# An antibody Fv against a Comamonadaceae regulator of competence-specific genes

## The starting design and its footprint

The starting design was an antibody Fv placed against a Comamonadaceae regulator of competence-specific genes, or possibly one domain of it.

Target: MTPPPASLPGLDPLARHMLARAGIHSLQELRALGSVEAYVRAQAANVHVGLPLLWSLEAVLTGQPWRQVEREHRARLLRALACTPRQACARTSKTIAARA

Starting Fv: VH: DVQLQESGPSLVKPSQTLSLTCSVTGDLIIFIVWSWIRKFPGNRLEYMGFVGFRGRTFYNPSLKSRISITRDTSKNQYYLDLNSVTTEDTATYYCANSIFEYWGQGTLVTVSA VL: DIVLTQSPATLSVTPGNSVSLSCRASQSDIRLLHWYQQKSHESPRLLIKYASQRVSGIPSRFSGSGSGTDFTLSINSVETEDFGMYFCQQAETFPITFGGGTKLEIK

Modelled complex:
Amino acid sequence: MTPPPASLPGLDPLARHMLARAGIHSLQELRALGSVEAYVRAQAANVHVGLPLLWSLEAVLTGQPWRQVEREHRARLLRALACTPRQACARTSKTIAARA
Amino acid sequence: DVQLQESGPSLVKPSQTLSLTCSVTGDLIIFIVWSWIRKFPGNRLEYMGFVGFRGRTFYNPSLKSRISITRDTSKNQYYLDLNSVTTEDTATYYCANSIFEYWGQGTLVTVSA
Amino acid sequence: DIVLTQSPATLSVTPGNSVSLSCRASQSDIRLLHWYQQKSHESPRLLIKYASQRVSGIPSRFSGSGSGTDFTLSINSVETEDFGMYFCQQAETFPITFGGGTKLEIK
Repeated sequence: MTPPPASLPGLDPLARHMLARAGIHSLQELRALGSVEAYVRAQAANVHVGLPLLWSLEAVLTGQPWRQVEREHRARLLRALACTPRQACARTSKTIAARA
Repeated sequence: DVQLQESGPSLVKPSQTLSLTCSVTGDLIIFIVWSWIRKFPGNRLEYMGFVGFRGRTFYNPSLKSRISITRDTSKNQYYLDLNSVTTEDTATYYCANSIFEYWGQGTLVTVSA
Repeated sequence: DIVLTQSPATLSVTPGNSVSLSCRASQSDIRLLHWYQQKSHESPRLLIKYASQRVSGIPSRFSGSGSGTDFTLSINSVETEDFGMYFCQQAETFPITFGGGTKLEIK
């Protein structure tokens, strides 16, 4: 048995459950993916995943409180979420800009 | 606030395709999974499927060969097509967001000759 | 498919009294369990998400409890506006399924 992986501190048990269903079990895995890609995988595995999970994932990775992420990083994260792997993520959609 | 409204015909003949539109207004709508749900006479609810923010779809296996859910993000519209309908498809059809916090008003579709 | 069995099918209550509505799942370890209210001629309204988390704006007289296979929606001191249909719903396993509903009506 390998040592238990590092926990996902800063995430409540429900968030950890949703990530586990998407194959994400450790902070190392979460850090390697980043908050946006981890959220995309969680949403694919859990139809009922909402944006609060995205804020929580970013909060864990940056050490910021969840609500601060929602207030201050919303527009950046939504732009990244809207981009495909082949598209530049720096471009702003009208909807994303309206909420920044 | 997010607002959803279903639109489409209220009467469809058997063997035709039922086509509905969900028009959405509000914040963050392109980042949300949008679902179609129907309520049969007798209060039975059935989840039909969804389309996600990157165009990914999931369909209830009971409907997989007949159902198509698509979107037009430039119009903030989400579409349901259900092929080869029968009278058993008579129901009230709803669109809703990913955790069903926001629902449309519902539209009754009757399948009848 | 996960079957959700709601009981009773109909519950008659005098306003001011408290009630409990049951939802039982056919498989264990359900965590993504939600409760909805649907009044006549209205769309469903989300009350409780994740078994016990009350949605913002829902009166505190509504609460959810349970885990695993057995879940309960409680309404303390029922008000006349509370009458209607109540559905539980699971999103743990695709396809998403709903319970058959409990009708809450005036006694």

Every structure, and every verdict on whether binding rose, fell or held, was computed rather than measured. H: and L: mark the binder's heavy and light chains, and unprefixed residues are the target's. Numbering is sequential along each chain.

CDR-H3 and the light chain gathered around the target loop carrying Val47 and His48. On one side, H:Phe31 and H:Phe53 rested on helices bearing Val40, Gln43, Leu78 and Leu81. On the other, L:Glu92 paired with His17 and Arg21. Each design was built on and compared with the best so far, called the reference.

## The heavy-chain loops and neighboring CDR-L3

The modeled complex suggested that H:D27R/H:V33N/L:T93G tightened binding, and this design became the reference. H:Val33 had leaned on Gln43, whereas H:Asn33 hydrogen-bonded to the Val47 backbone. Position H:27 gave up its salt bridge to Arg99, and L:93 had no stable contact either way. The new hydrogen bond may have helped, but no mutation was tested alone.

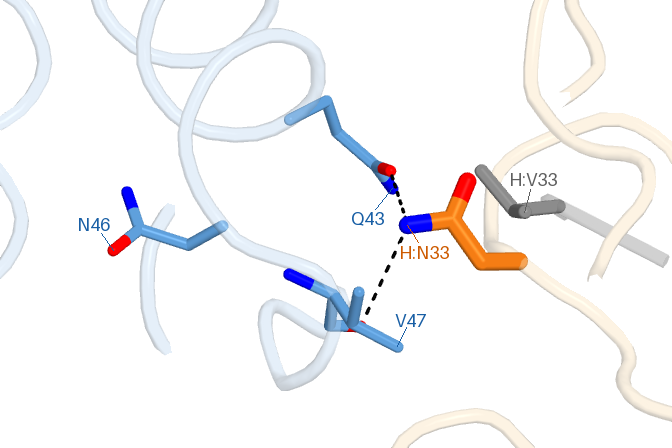
H:V33N is shown near Gln43, Asn46 and Val47, with the old side chain gray, the new one orange and target residues blue. These views use one predicted model apiece and draw its polar contacts as dashes; the description keeps to bonds found in a majority of the models.

In the prediction, H:F53V made the binder far stickier, and it was carried forward. The phenylalanine had touched Val40 and Leu81. Valine sat against Gln43 and Leu81, while neighboring H:Arg54 gained hydrogen bonds to the Ala80 and Leu81 backbone. A smaller side chain probably let CDR-H2 settle closer.

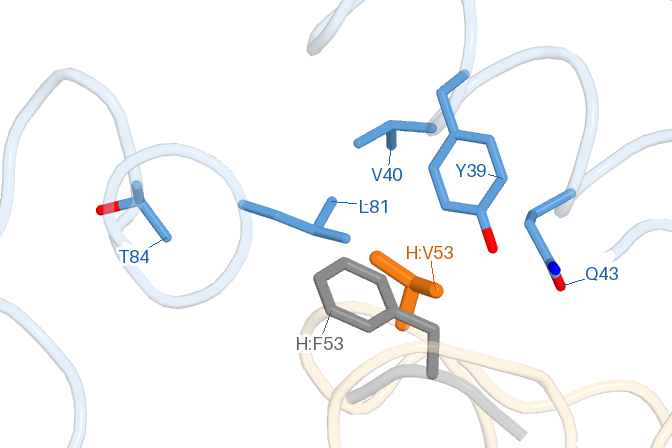
H:F53V is shown with Val40, Gln43 and Leu81.

What H:N33Y/H:F50W/H:I99T did to predicted binding was weaken it greatly. H:Tyr33 reached the His48 backbone but lacked asparagine's hydrogen bonds to Gln43. Packing at H:50 shifted from Val47 to Ala44, and H:99 traded packing on His48 and Val49 for a backbone hydrogen bond. Two enlarged side chains may have crowded the target loop.

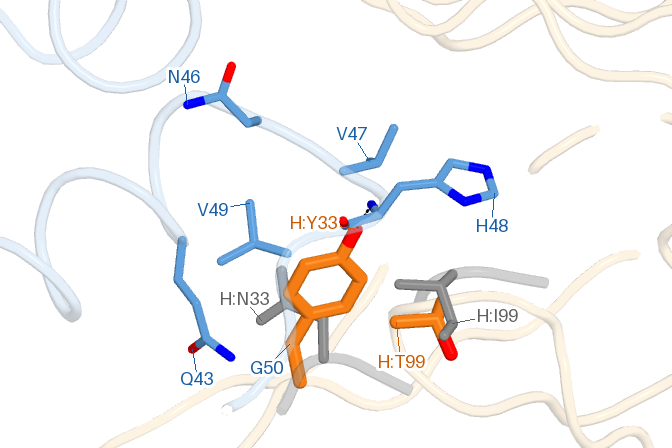
H:N33Y/H:I99T is shown with Gln43, Val47, His48 and Val49.

H:F50E/H:R54H registered as a large computed regression from the reference. H:Phe50 had covered Val47, and H:Arg54 had made a salt bridge to Glu37 and hydrogen bonds to the Ala80, Leu81 and Cys83 backbone. The variant could not be placed reliably, so its contacts were unknown. Glutamate would plausibly suit a valine partner poorly, and histidine lacks arginine's reach.

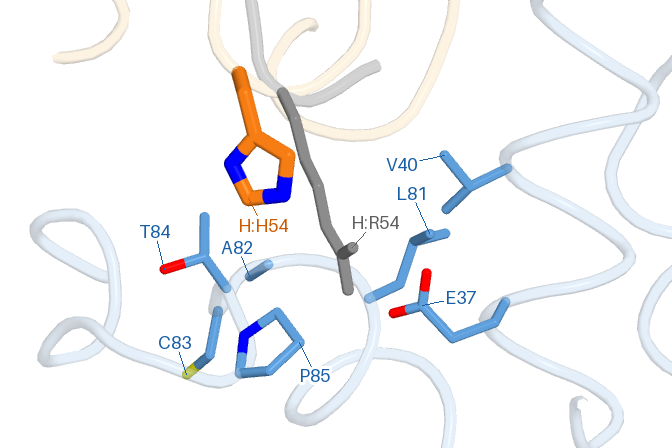
H:R54H is laid onto the reference pose near Glu37, Val40, Leu81 and Cys83.

As for H:R27Y/H:F31I, the binder ended up binding far worse in the model. Position H:27 only grazed the target before and after. H:Ile31 kept Leu51, Leu78 and Ile96 but lost Leu81, Ala100 and a backbone hydrogen bond to Tyr39, suggesting that the ring had filled this hydrophobic patch better.

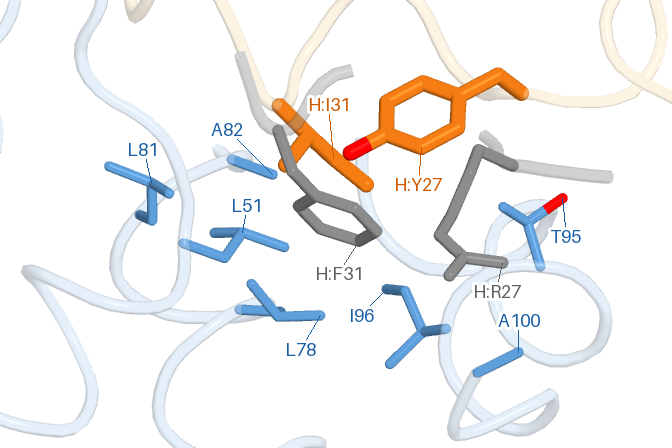
H:R27Y/H:F31I is shown with Leu51, Leu78, Leu81 and Ile96.

Modeling indicated that H:G52T/L:F94R tightened binding, making this the new reference. H:Thr52 packed against Ala44, where glycine had made no lasting contact. L:Arg94 replaced packing on Ala45 with hydrogen bonds to the Ala44 and Ala45 backbone. Exposed carbonyls at a helix end suit arginine, although either mutation could have supplied the gain.

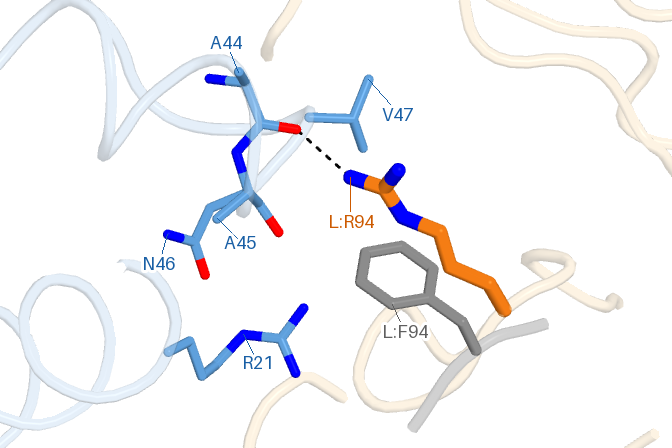
L:F94R is shown with Ala44, Ala45 and Asn46.

H:V53I rendered the modeled binder less sticky. Isoleucine added contacts with Tyr39 and Val40, but the backbone hydrogen bond to Gln43 disappeared, as did the bond from H:Arg54 to Leu81. As with phenylalanine, extra bulk seemed to cost the loop its polar contacts.

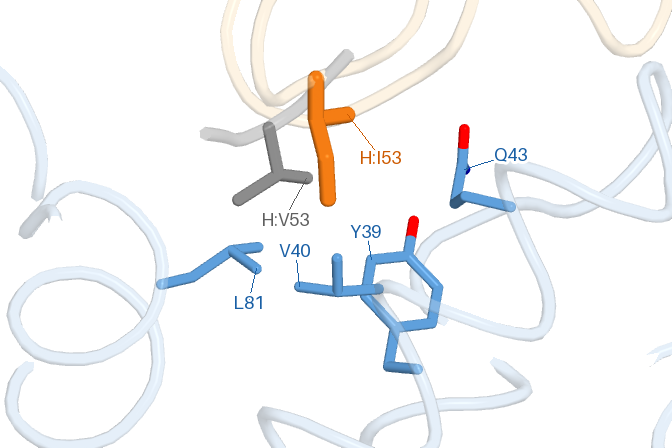
H:V53I is shown with Tyr39, Val40, Gln43 and Leu81.

The computed effect of H:F50L was to weaken binding sharply. Leucine still touched Val47, but H:Asn33 lost its bond to that residue's backbone, H:Thr52 left Ala44, and H:Val53 lost its bond to Gln43. The phenyl ring probably held these neighbors in position.

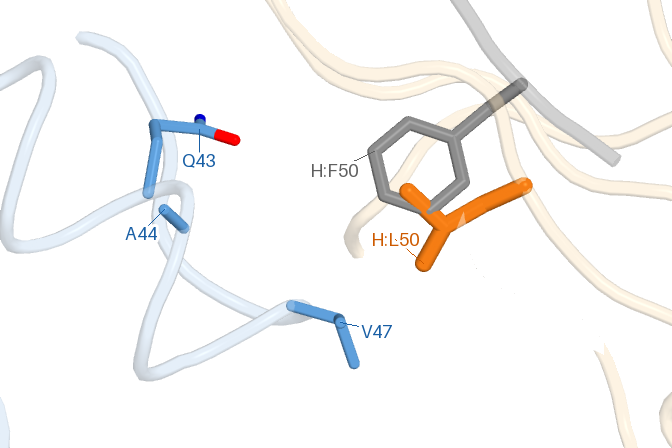
H:F50L is shown with Gln43, Ala44 and Val47.

H:F31Y/H:N33D/H:R54I came out as a large predicted step back from the reference, and the Fv adopted a different pose. H:Tyr31 met Arg74 instead of the leucine patch, and H:Asp33 bonded to His48 instead of the Gln43 and Val47 backbone. H:Ile54 touched Leu81 but could not pair with Glu37. With so much rearranged, no single cause could be assigned.

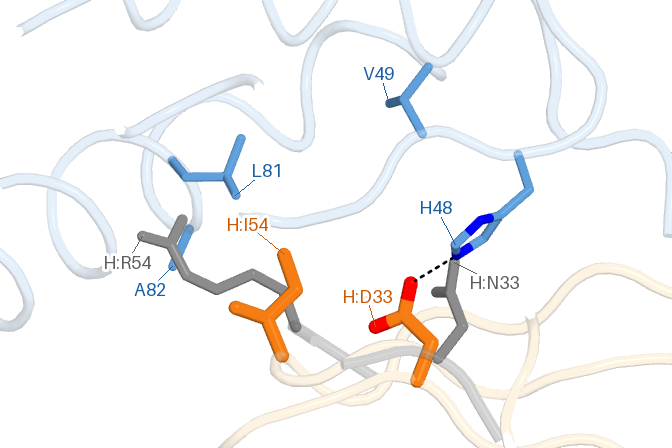
H:N33D/H:R54I is shown near His48, Val49, Leu81 and Ala82, with the old binder laid onto the new pose.

With H:I32T/H:T57A, the binder was expected to bind about as well as before, so the reference stayed. Both residues at H:32 merely brushed Tyr39, Gly50 and Leu51, and H:57 made no persistent contact, which fitted the neutral result.

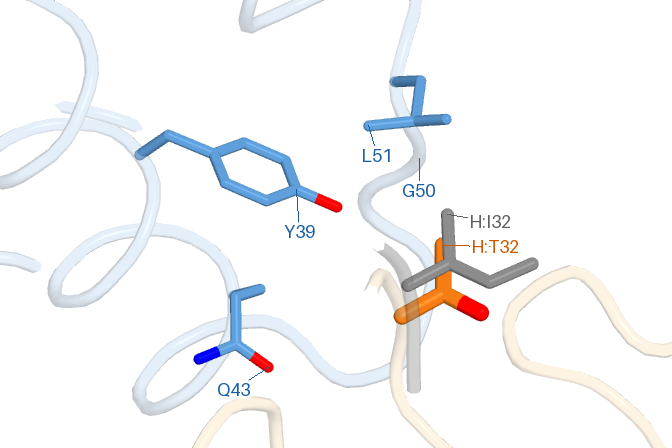
H:I32T is shown with Tyr39, Gly50 and Leu51.

## The His17 and Arg21 helix

The modeled complex suggested that L:E92L loosened binding greatly. Glutamate had hydrogen-bonded to His17 and formed a salt bridge with Arg21. Leucine retained only the backbone hydrogen bond to Arg21, and L:Leu32 lost contact with both target residues. This basic patch appeared to need an acidic partner.

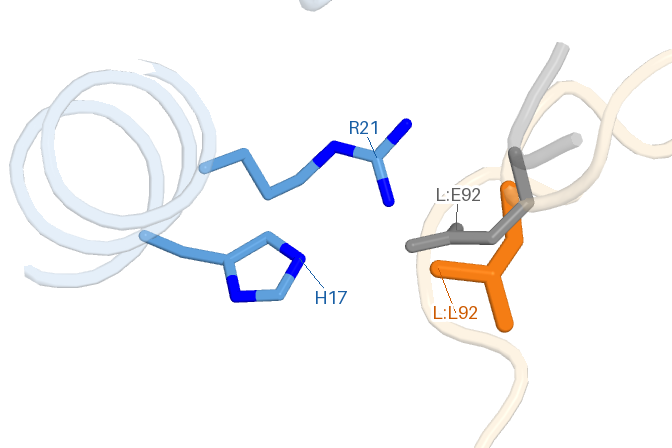
L:E92L is shown with His17 and Arg21.

## CDR-H1 and the surroundings of His48

In the model, H:I30R/H:I32T/L:P95T made the binder stickier, and all three mutations entered the reference. H:Ile30 had scarcely reached Ala82, whereas arginine lay against it and hydrogen-bonded to its backbone. H:32 stayed marginal, and L:95 had no stable contact. The arginine was the likeliest contributor, though it was never isolated.

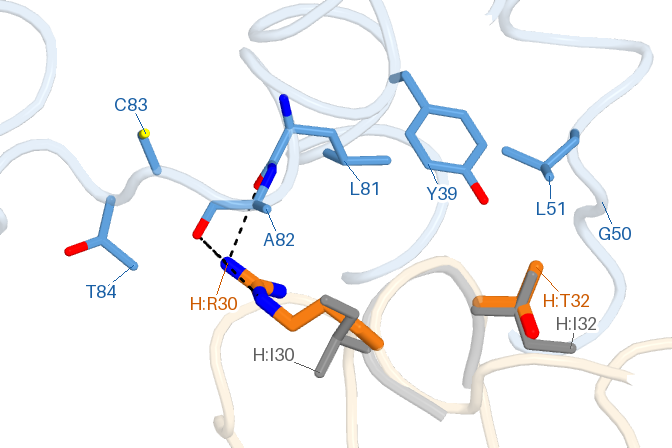
H:I30R/H:I32T is shown with Tyr39, Leu51 and Ala82.

What H:T32L/H:F58Y/L:Y50M did to computed binding was weaken it. H:Leu32 pressed on Gly50 while adjacent H:Phe31 lost Leu51, and H:Tyr58 kept the contact with Ala44. L:Met50 held Leu14 but lacked tyrosine's packing against His48. Crowding at H:32 or the missing light-chain ring could each have been responsible.

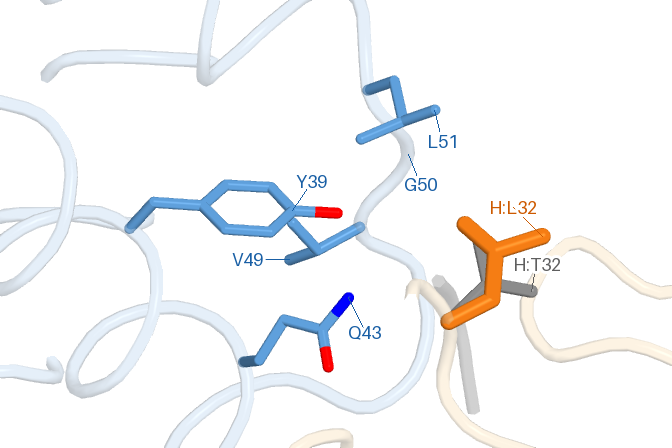
H:T32L is shown with Tyr39, Gly50 and Leu51.

H:V53A/H:I99G/L:R31S amounted to no clear predicted change, and the reference was retained. H:Ala53 kept Leu81 and the backbone hydrogen bond to Gln43. H:Gly99 and L:Ser31 largely withdrew from His48 and His17, respectively. The contacts did not explain why these losses were tolerated.

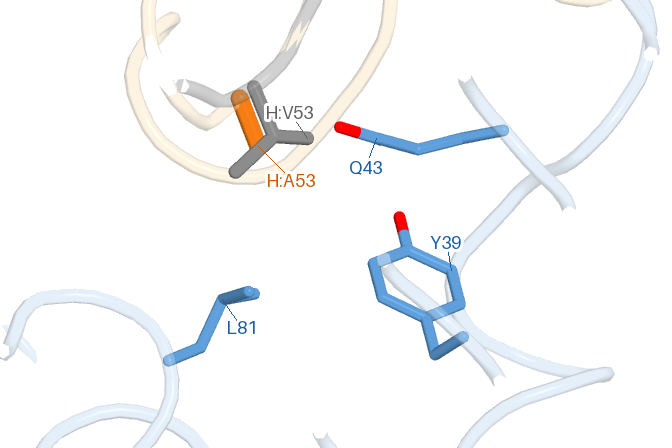
H:V53A is shown with Tyr39, Gln43 and Leu81.

As for H:F31L/H:T32I, the binder ended up with far worse predicted binding. H:Leu31 kept Leu78 and the backbone bond to Tyr39 but lost Leu51 and Leu81. H:Ile32 only skimmed the target and had been tolerated earlier, so the lost ring was the more probable cause.

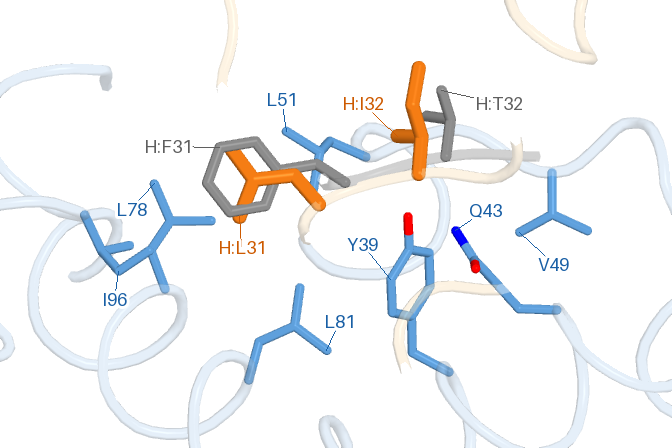
H:F31L/H:T32I is shown with Tyr39, Leu51, Leu78 and Leu81.

## The whole interface

The best design overall was the one that added H:I30R/H:I32T/L:P95T. It also carried H:D27R/H:V33N/H:G52T/H:F53V/L:T93G/L:F94R. Its interface was modeled confidently, and it was predicted to bind far better than the start.

Final Fv: VH: DVQLQESGPSLVKPSQTLSLTCSVTGRLIRFTNWSWIRKFPGNRLEYMGFVTVRGRTFYNPSLKSRISITRDTSKNQYYLDLNSVTTEDTATYYCANSIFEYWGQGTLVTVSA VL: DIVLTQSPATLSVTPGNSVSLSCRASQSDIRLLHWYQQKSHESPRLLIKYASQRVSGIPSRFSGSGSGTDFTLSINSVETEDFGMYFCQQAEGRTITFGGGTKLEIK

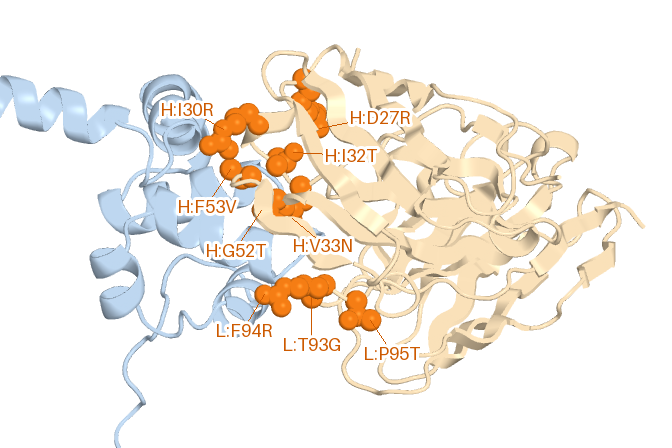
The final complex is shown with the target pale blue, the binder pale orange and side chains that differ from the start as orange spheres.

The predictions favored phenylalanine at H:50 against Val47, a small residue such as valine at H:53 between Gln43 and Leu81, and glutamate at L:92 facing His17 and Arg21. Single mutations supported each of these.

Less directly, combined mutations favored phenylalanine at H:31 on Leu51, Leu78 and Leu81, arginine at H:54 beside Glu37, and threonine at H:52 against Ala44. They also pointed to side chains that donate hydrogen bonds to the target backbone: asparagine at H:33 and arginine at H:30 and L:94.

The models argued against aliphatic replacements for the rings at H:31 and H:50, bulk beyond valine at H:53, and removal of the charge at L:92 or, probably, H:54.